The target is a bacterial cobalamin-binding protein. The site considered here is a patch of helices and neighbouring loops, and the binder is a 94-residue minibinder.

Target sequence: MEIMANIATAVINGKAAEVERLINEALTARISPNTIINDGLIAGMQVIAERFKKNDIYVPEVLIAARAMTTGLNIVKPMISNIDTKPVGKVVIGTVKGDLHDIGKKLVVMMLQGAGFEFEVVDLGIDVAPEKFTAAVVEHQPDLLGMSALLTTTMPAMAETIRLLEESGLRDKVKVIVGGAPVTDVYAKQIGADGYAPDAGSAVDVAKSLVE

Starting binder: SKAIYEKYEEEKDKLIKFLEKELHKNDPRLKHFDYEFFDNLLDQLNEESLYLFQEWVVLTLRGKGVSEDKVKEFKRLLKRFIYWKRKVEAYRAQ

Predicted complex (target, then binder):
């Protein structure tokens, strides 16, 4: 539908005011909030996720697109009633001990939350000790635990956290996803993670596959 | 008032000119981050996203070998911009 494509384009271009205008036009035309969300807002953000995955765009472009999408979600979210809006899963995510990088992890959070409210996300922040991850698993009982490391020297903290989950009897209670620039699929398998996401766009797909 | 919006635009302009000068230097991959792009970005991002933007800019400038004095100047310009952005948002809420 032409207006849905225009909404998606406005998201892609980070034009929050245009997203708002087009959503109001779509609502006046009696297009459902679910159609606006799925075929306009999420469709636009999926293009951004693919472009970021391919290194065609940088962090600033993702940020303005995510902001435009969120503006639209805030308009249509209150109009959704009696829908299966219950999250498909709950994610605890953090950047591992000794690592202060936040950009990639925050992009994952934005994409998980913006994917039609499919995930409830508990963001532990940066420099998260193995004990803090395990305490969060006990407290929040998440479906997924996400760990990010952007330094080769902090990557071993992911393995330490997995080992502590095993020692605490929690390993089979949660699926573990790992990511970050130095992290590889081979390393993820070596440390016993359940999934590996090379980028924020892939993280949503991996998360969905692990809760299915 | 008009004065609040004028200060907002003034601080935004200073920040954009800094970004154009320092980010574009010897880096053709970043040329599409022009005045219009930053104008839109600074208007649209909330404070949380502006701090993520700050982190990316700092990493990018350091990766280019830009001096720490320039990094400090960027942070100061962004802090001043955020101050006036808060003022504009507070005024609109009245």
């Amino acid at each position: 539908m032409e207006i849905m494509a225009n909404i998606a384009t406005a998201v892609i271009n980070g034009k929050a005011a245009e997203v708002e205008r087009l959503i109001n036009e779509a609502l006046t035309a009696r297009i459902s909030p679910n159609t606006i969300i799925n075929d306009g807002l999420i469709a636009g953000m999926q293009v951004i996720a693919e472009r970021f995955k391919k290194n065609d765009i940088y962090v600033p472009e993702v940020l303005i697109a995510a902001r435009a999408m969120t503006t639209g979600l805030n308009i249509v979210k209150p109009m959704i009633s009696n829908i299966d809006t219950k999250p498909v899963g709950k994610v605890v995510i953090g950047t591992v001990k000794g690592d202060l990088h936040d950009i990639g992890k925050k992009l994952v959070v934005m994409m998980l939350q913006g994917a039609g409210f499919e995930f409830e996300v508990v963001d532990l922040g940066i420099d998260v000790a193995p004990e803090k991850f395990t305490a969060a698993v006990v407290e929040h009982q998440p479906d997924l635990l996400g760990m990010s490391a952007l330094l080769t020297t902090t990557m071993p903290a992911m393995a330490e956290t997995i080992r502590l989950l095993e020692e605490s009897g929690l390993r089979d209670k949660v699926k573990v996803i790992v990511g970050g620039a130095p992290v590889t699929d081979v390393y993820a398998k070596q440390i016993g993670a359940d999934g590996y996401a090379p980028d924020a766009g892939s993280a949503v797909d991996v998360a969905k596959s692990l809760v299915e | 008032s008009k004065a609040i919006y004028e200060k907002y635009e003034e601080e935004k302009d200073k920040l954009i000119k800094f970004l154009e000068k320092e980010l574009h230097k010897n880096d053709p991959r970043l040329k599409h981050f022009d005045y219009e792009f930053f104008d839109n970005l600074l208007d649209q991002l909330n404070e949380e996203s502006l701090y993520l933007f700050q982190e990316w800019v700092v990493l990018t400038l350091r990766g280019k070998g830009v001096s720490e004095d320039k990094v400090k100047e960027f942070k100061r310009l962004l802090k001043r911009f955020i101050y006036w952005k808060r003022k504009v948002e507070a005024y609109r809420a009245q």

On the target, Y58, V59, P60, L63, I64 and I103 offer a largely hydrophobic surface, with charged K15, E61, R67, D102 and K106 nearby. Below, residues belong to the binder unless marked as the target's. All structures and effects on binding are a prediction model's guesses, presumably sensible but never measured.

## Mutant 1

Q: What do F37M and L52M do to the starting design?

A: The pair comes out behind in the prediction. In helix 2, F37 lies against target P60 and E61, whereas methionine keeps only the glutamate. In helix 3, M52 retains leucine's contacts with target L63 and K106 and adds target L107 and M110. Losing the ring against the proline may outweigh that extra reach, but neither mutation is tested alone.

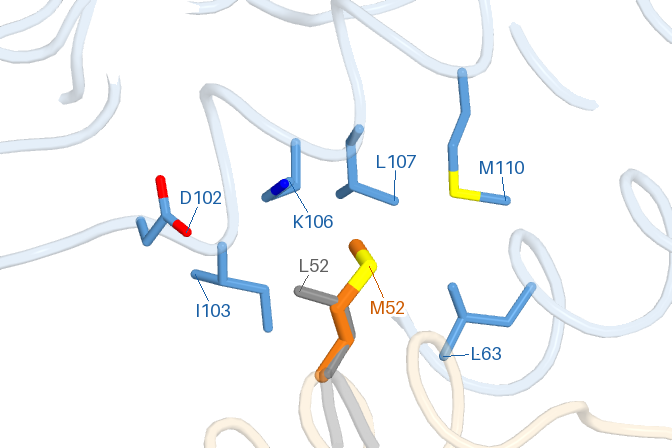
L52M near target L63, K106, L107 and M110, with the old side chain gray, the new one orange and target residues blue. Dashes in these pictures mark polar contacts in a single prediction; some don't hold up in repeat predictions, and the text doesn't count them.

## Mutant 2

Q: How does S49D, in helix 3, fare?

A: It is predicted to stabilize the complex and becomes the current lead. Serine only grazes target L63 and M110, while aspartate forms a salt bridge with target R67. The charge pair apparently more than repays the loss of a backbone hydrogen bond between Q44 and that arginine.

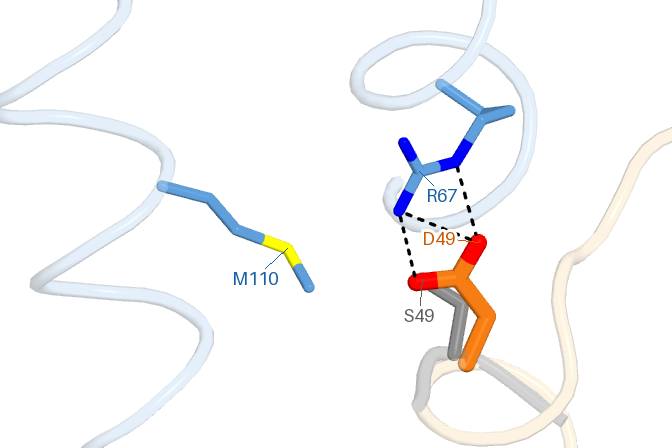
S49D with target R67 and M110.

## Mutant 3

Q: What follows from adding L45Q and W56Y?

A: This mutant comes out far behind in the prediction. Loop residue L45 touches target L63 and I64, while glutamine touches target L63 and R67. L41 also loses target I64. In helix 3, tyrosine keeps tryptophan's partners, target Y58, V59 and P60, but offers a smaller ring. Either mutation could leave the hydrophobic surface less well covered.

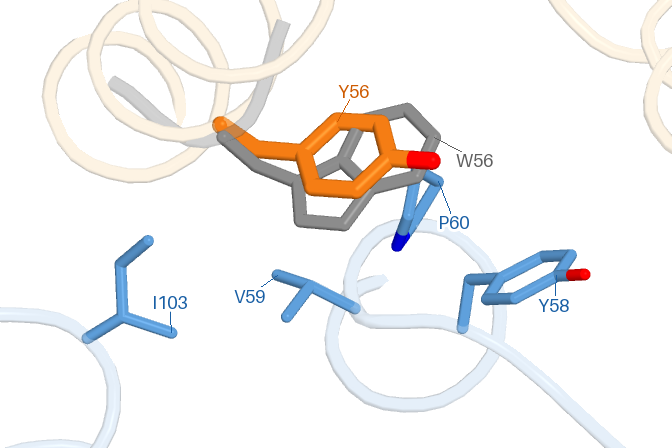
W56Y with target Y58, V59, P60 and I103.

## Mutant 4

Q: What is the effect of W56I?

A: It is predicted to destabilize the complex severely. Tryptophan spans target Y58, V59 and P60, but with isoleucine the binder cannot be placed reliably. A short, branched side chain probably cannot replace the broad indole surface.

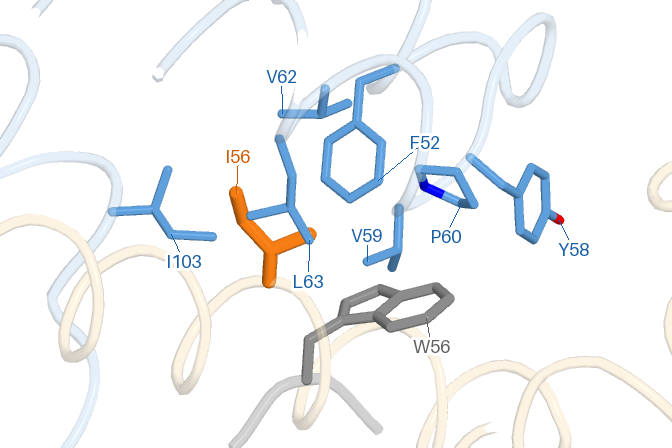
W56I with target Y58, V59, P60 and their neighbours.

## Mutant 5

Q: How does L41D, in helix 2, compare with the current lead?

A: The prediction puts it far behind. Leucine rests on target P60 and I64. Aspartate keeps the isoleucine and gains a salt bridge with target K15, but loses the proline, and N40 loses its hydrogen bond to the target G14 backbone. A charge pair seems a poor trade for nonpolar packing here.

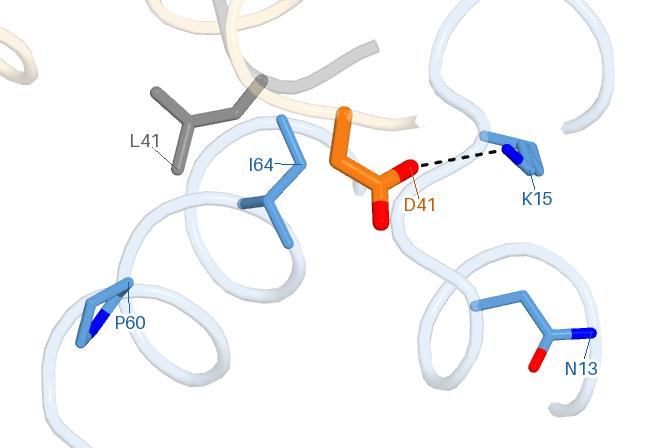
L41D with target N13, K15, P60 and I64.

## Mutant 6

Q: What happens with L30M and L59Q?

A: Predicted stability is about the same, and the current lead stays. Loop position 30 meets target Y58 with either side chain. In helix 3, leucine and glutamine at position 59 both merely brush target H101 and I103, so little appears to be at stake.

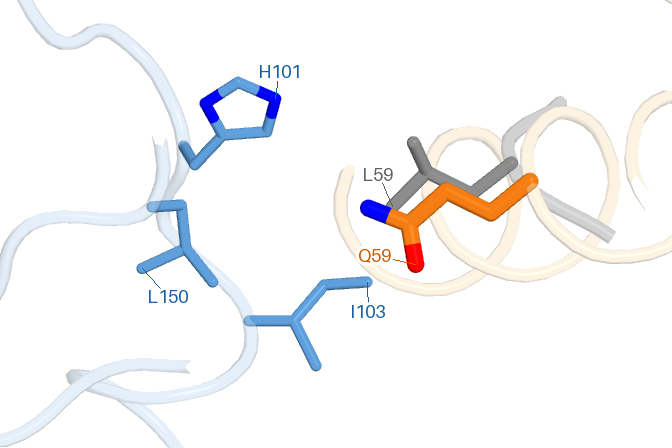
L59Q with target H101, I103 and L150.

## Mutant 7

Q: Where do D49Q and W56L leave the design?

A: They leave it far behind in the prediction. No dependable arrangement emerges, so the new contacts are unknown. Glutamine lacks the charge that pairs with target R67, and leucine lacks the ring that covers target Y58, V59 and P60. Both losses may contribute.

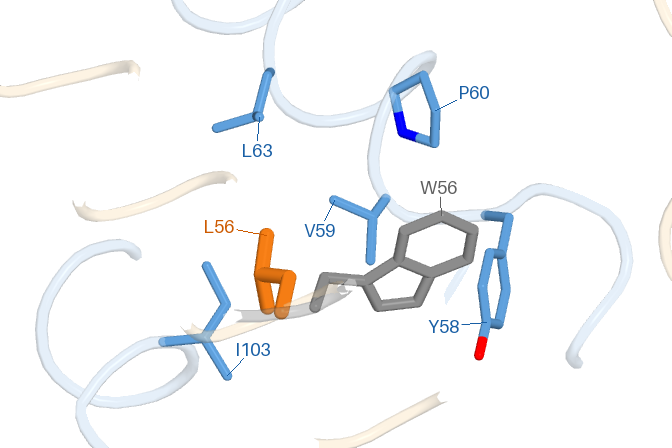
W56L with target Y58, V59, P60, L63 and I103.

## Mutant 8

Q: What does L52P do in helix 3?

A: It is predicted to destabilize the complex. Leucine reaches target L63, D102 and K106, while proline meets only target I103. Proline also lacks the backbone NH used in helical hydrogen bonds, so strain may add to the lost packing.

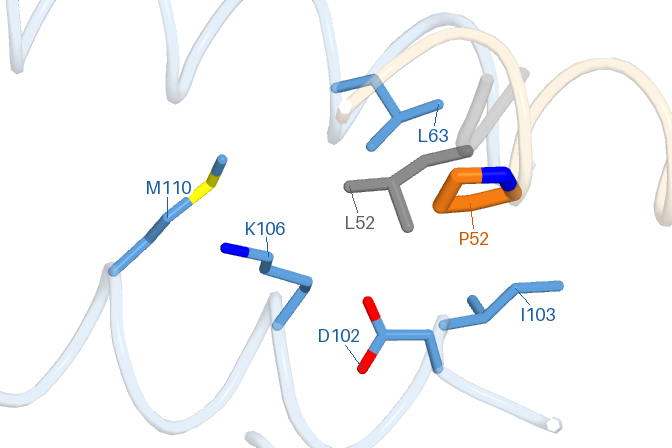
L52P with target L63, D102, I103, K106 and M110.

## Mutant 9

Q: How do H32F and L41Q fare together?

A: They come out far behind in the prediction, with the binder's placement uncertain. Loop residue H32 leans on target Y58 and hydrogen-bonds to target E61, a bond the phenylalanine side chain cannot make. Glutamine brings a polar group where leucine meets target P60 and I64. The two effects cannot be separated here.

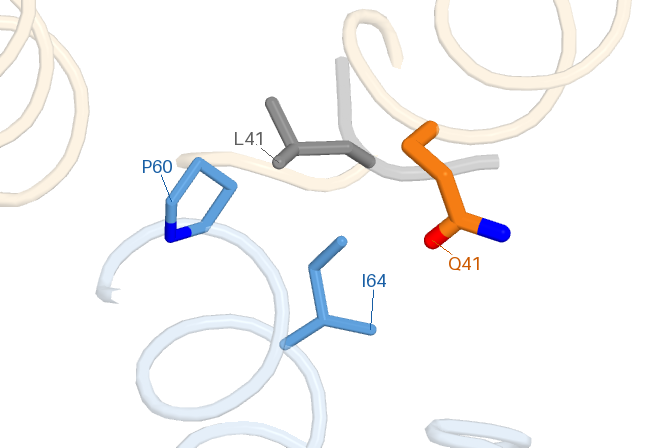
L41Q with target P60 and I64.

## Mutant 10

Q: What does W56L do alone?

A: A large destabilization is predicted. The binder again has no reliable placement, even with D49 retained, so this mutation could by itself account for mutant 7. Packing against target Y58, V59 and P60 seems to need tryptophan's size and flat shape as well as its hydrophobicity.

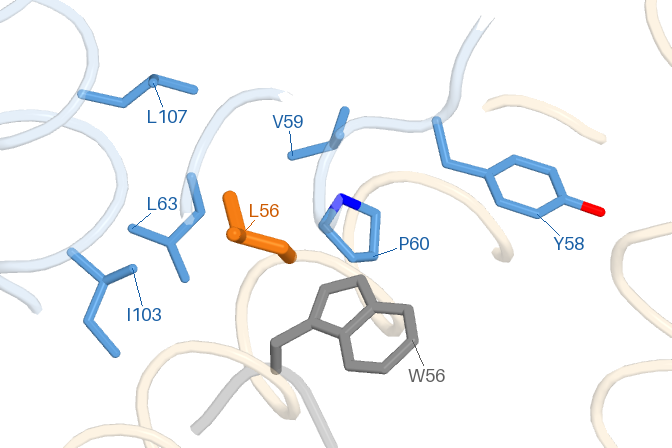
W56L with target Y58, V59, P60, L63, I103 and L107.

## Mutant 11

Q: What comes of F33L with F38W?

A: The pair comes out ahead in the prediction and joins S49D in the current lead. Loop residue F33 contacts target Y58, P60 and E61, and leucine keeps only the last. In helix 2, F38 has no consistent partner, but tryptophan reaches target P60.

Elsewhere, R29 gains target Y58 as W56 loses it, N40 gains target K15, and L52 gains target I103. The new indole may take over the proline from F33, though neither mutation can be credited separately.

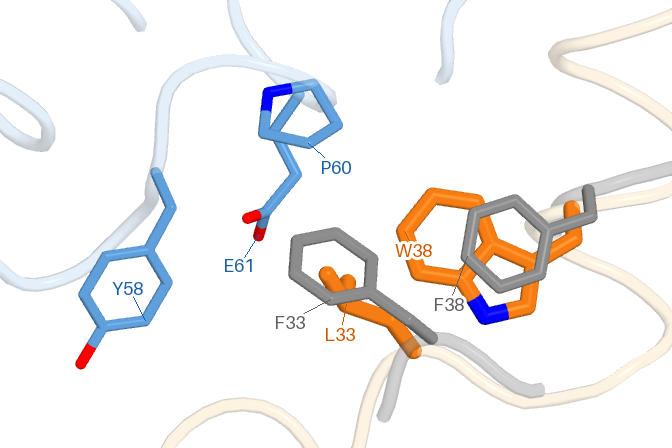
F33L and F38W with target Y58, P60 and E61.

## Mutant 12

Q: How does N26H, in helix 1, fare?

A: It comes out roughly level in the prediction and is not kept. Neither asparagine nor histidine makes lasting contact with the target, which probably explains the tolerance.

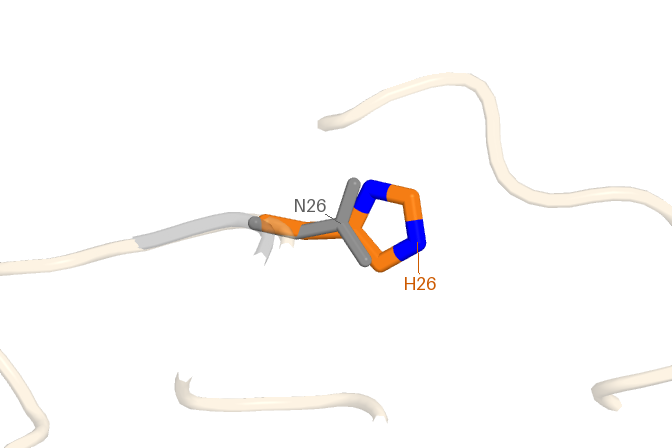
N26H, with no target residue near enough to draw.

## Mutant 13

Q: What is the effect of L41P?

A: It is predicted to destabilize the complex greatly. Position 41 keeps target I64 but loses target P60. N40 also parts from target G14 and K15, and L33 from target E61. These wider losses suggest that proline distorts helix 2 as well as removing nonpolar bulk.

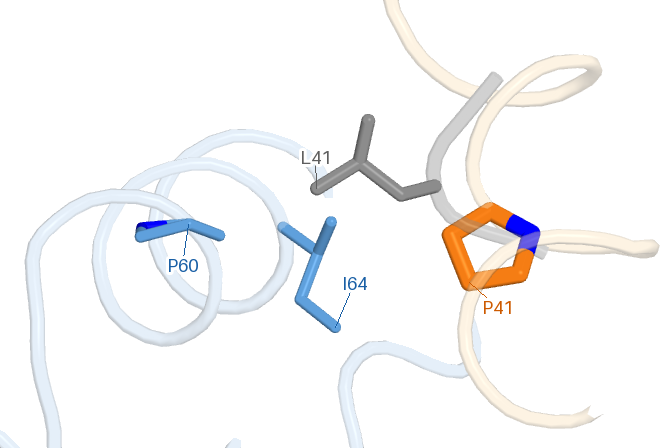
L41P with target P60 and I64.

## Mutant 14

Q: What happens when E20M accompanies N26H?

A: The prediction hardly changes, and neither is carried forward. Both helix 1 positions lack a steady target partner before and after. F53 picks up target L63, with no evident benefit.

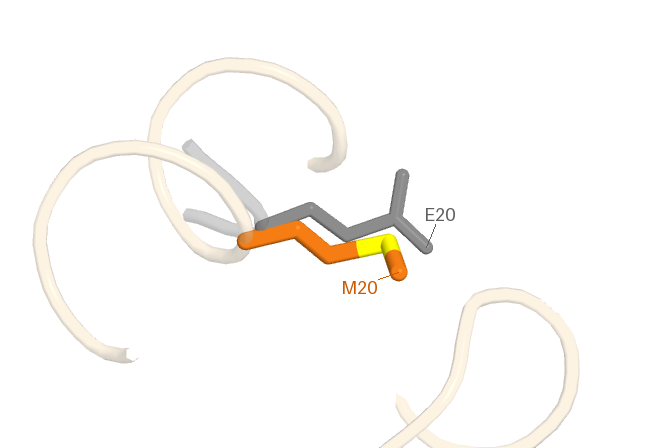
E20M, with no target residue close enough to show.

## Mutant 15

Q: How do Q44T and N46D compare with the current lead?

A: They are about even with it in the prediction and are not adopted. In helix 2, Q44 hydrogen-bonds to the target A16 backbone, whereas threonine sits against target I64 and R67. Loop position 46 goes from skimming target R67 to forming a salt bridge with it, while N40 loses target K15. Gains and losses may cancel, or a second acid may add little where D49 already pairs with the arginine.

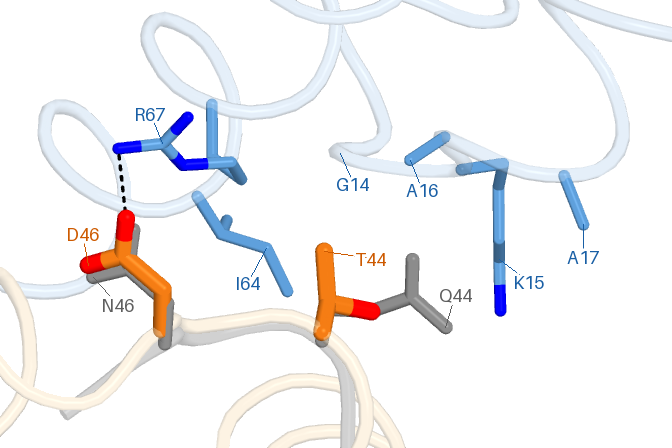
Q44T and N46D with target K15, A16, I64 and R67.

## Mutant 16

Q: What does L41A do?

A: It comes out far behind in the prediction. Alanine loses target P60 and scarcely reaches target I64, and contacts with target K15, D102 and L150 disappear elsewhere. Since alanine is uncharged and suits helices, the likely cause is the missing leucine bulk, a loss shared by every replacement tried here.

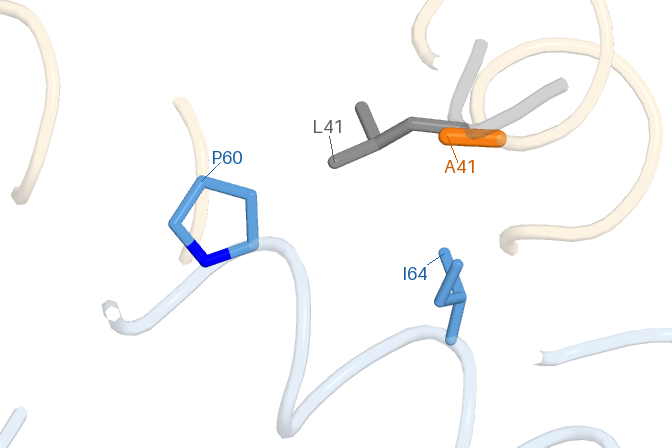
L41A with target P60 and I64.

## Mutant 17

Q: What results from F37I and D49K?

A: Together they are predicted to destabilize the complex sharply, leaving no trustworthy picture of the new contacts. Isoleucine removes a ring that covers target P60, E61 and I64. Lysine replaces the acid paired with target R67 and might repel it. Either or both could be responsible.

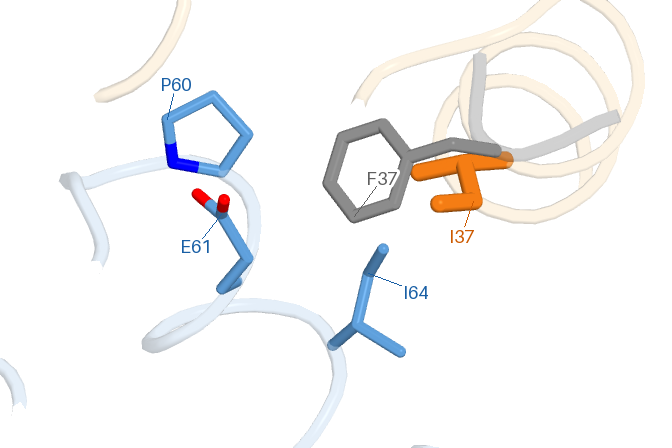
F37I with target P60, E61 and I64.

## The resulting design

The best design is mutant 11, which carries F33L, F38W and S49D. It comes out far ahead of the start in the prediction, with a confidently modelled interface.

Final binder: SKAIYEKYEEEKDKLIKFLEKELHKNDPRLKHLDYEFWDNLLDQLNEEDLYLFQEWVVLTLRGKGVSEDKVKEFKRLLKRFIYWKRKVEAYRAQ

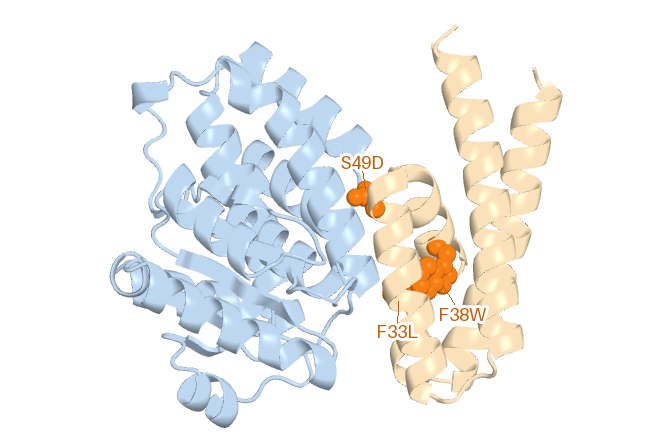
The final complex, with the target pale blue, the binder pale orange and the side chains changed from the start as orange spheres.

## What the target wants

The predictions favor large nonpolar side chains around target P60. W56 and L41 have the clearest support, since every mutant that replaces either falls far behind. F37, W38 and F53 also surround the proline, although W38 is tested only alongside F33L, F37 is changed only in pairs, and F53 is never varied. L45 and L52 extend the packing across target L63, I64 and I103.

Around this core, the predictions favor an acid at position 49 to meet target R67. The modelled interface also pairs E48 with target K106 and H32 with target E61, while N40, Q44 and E55 hydrogen-bond to the target backbone.

The changes tried at positions 20, 26, 30, 44, 46 and 59 appear tolerated, with no predicted gain. The predictions argue against shrinking W56, placing a small or polar residue at 41, or putting proline at helical positions 41 and 52. Removing the ring at 37 or the negative charge at 49 also looks unfavorable.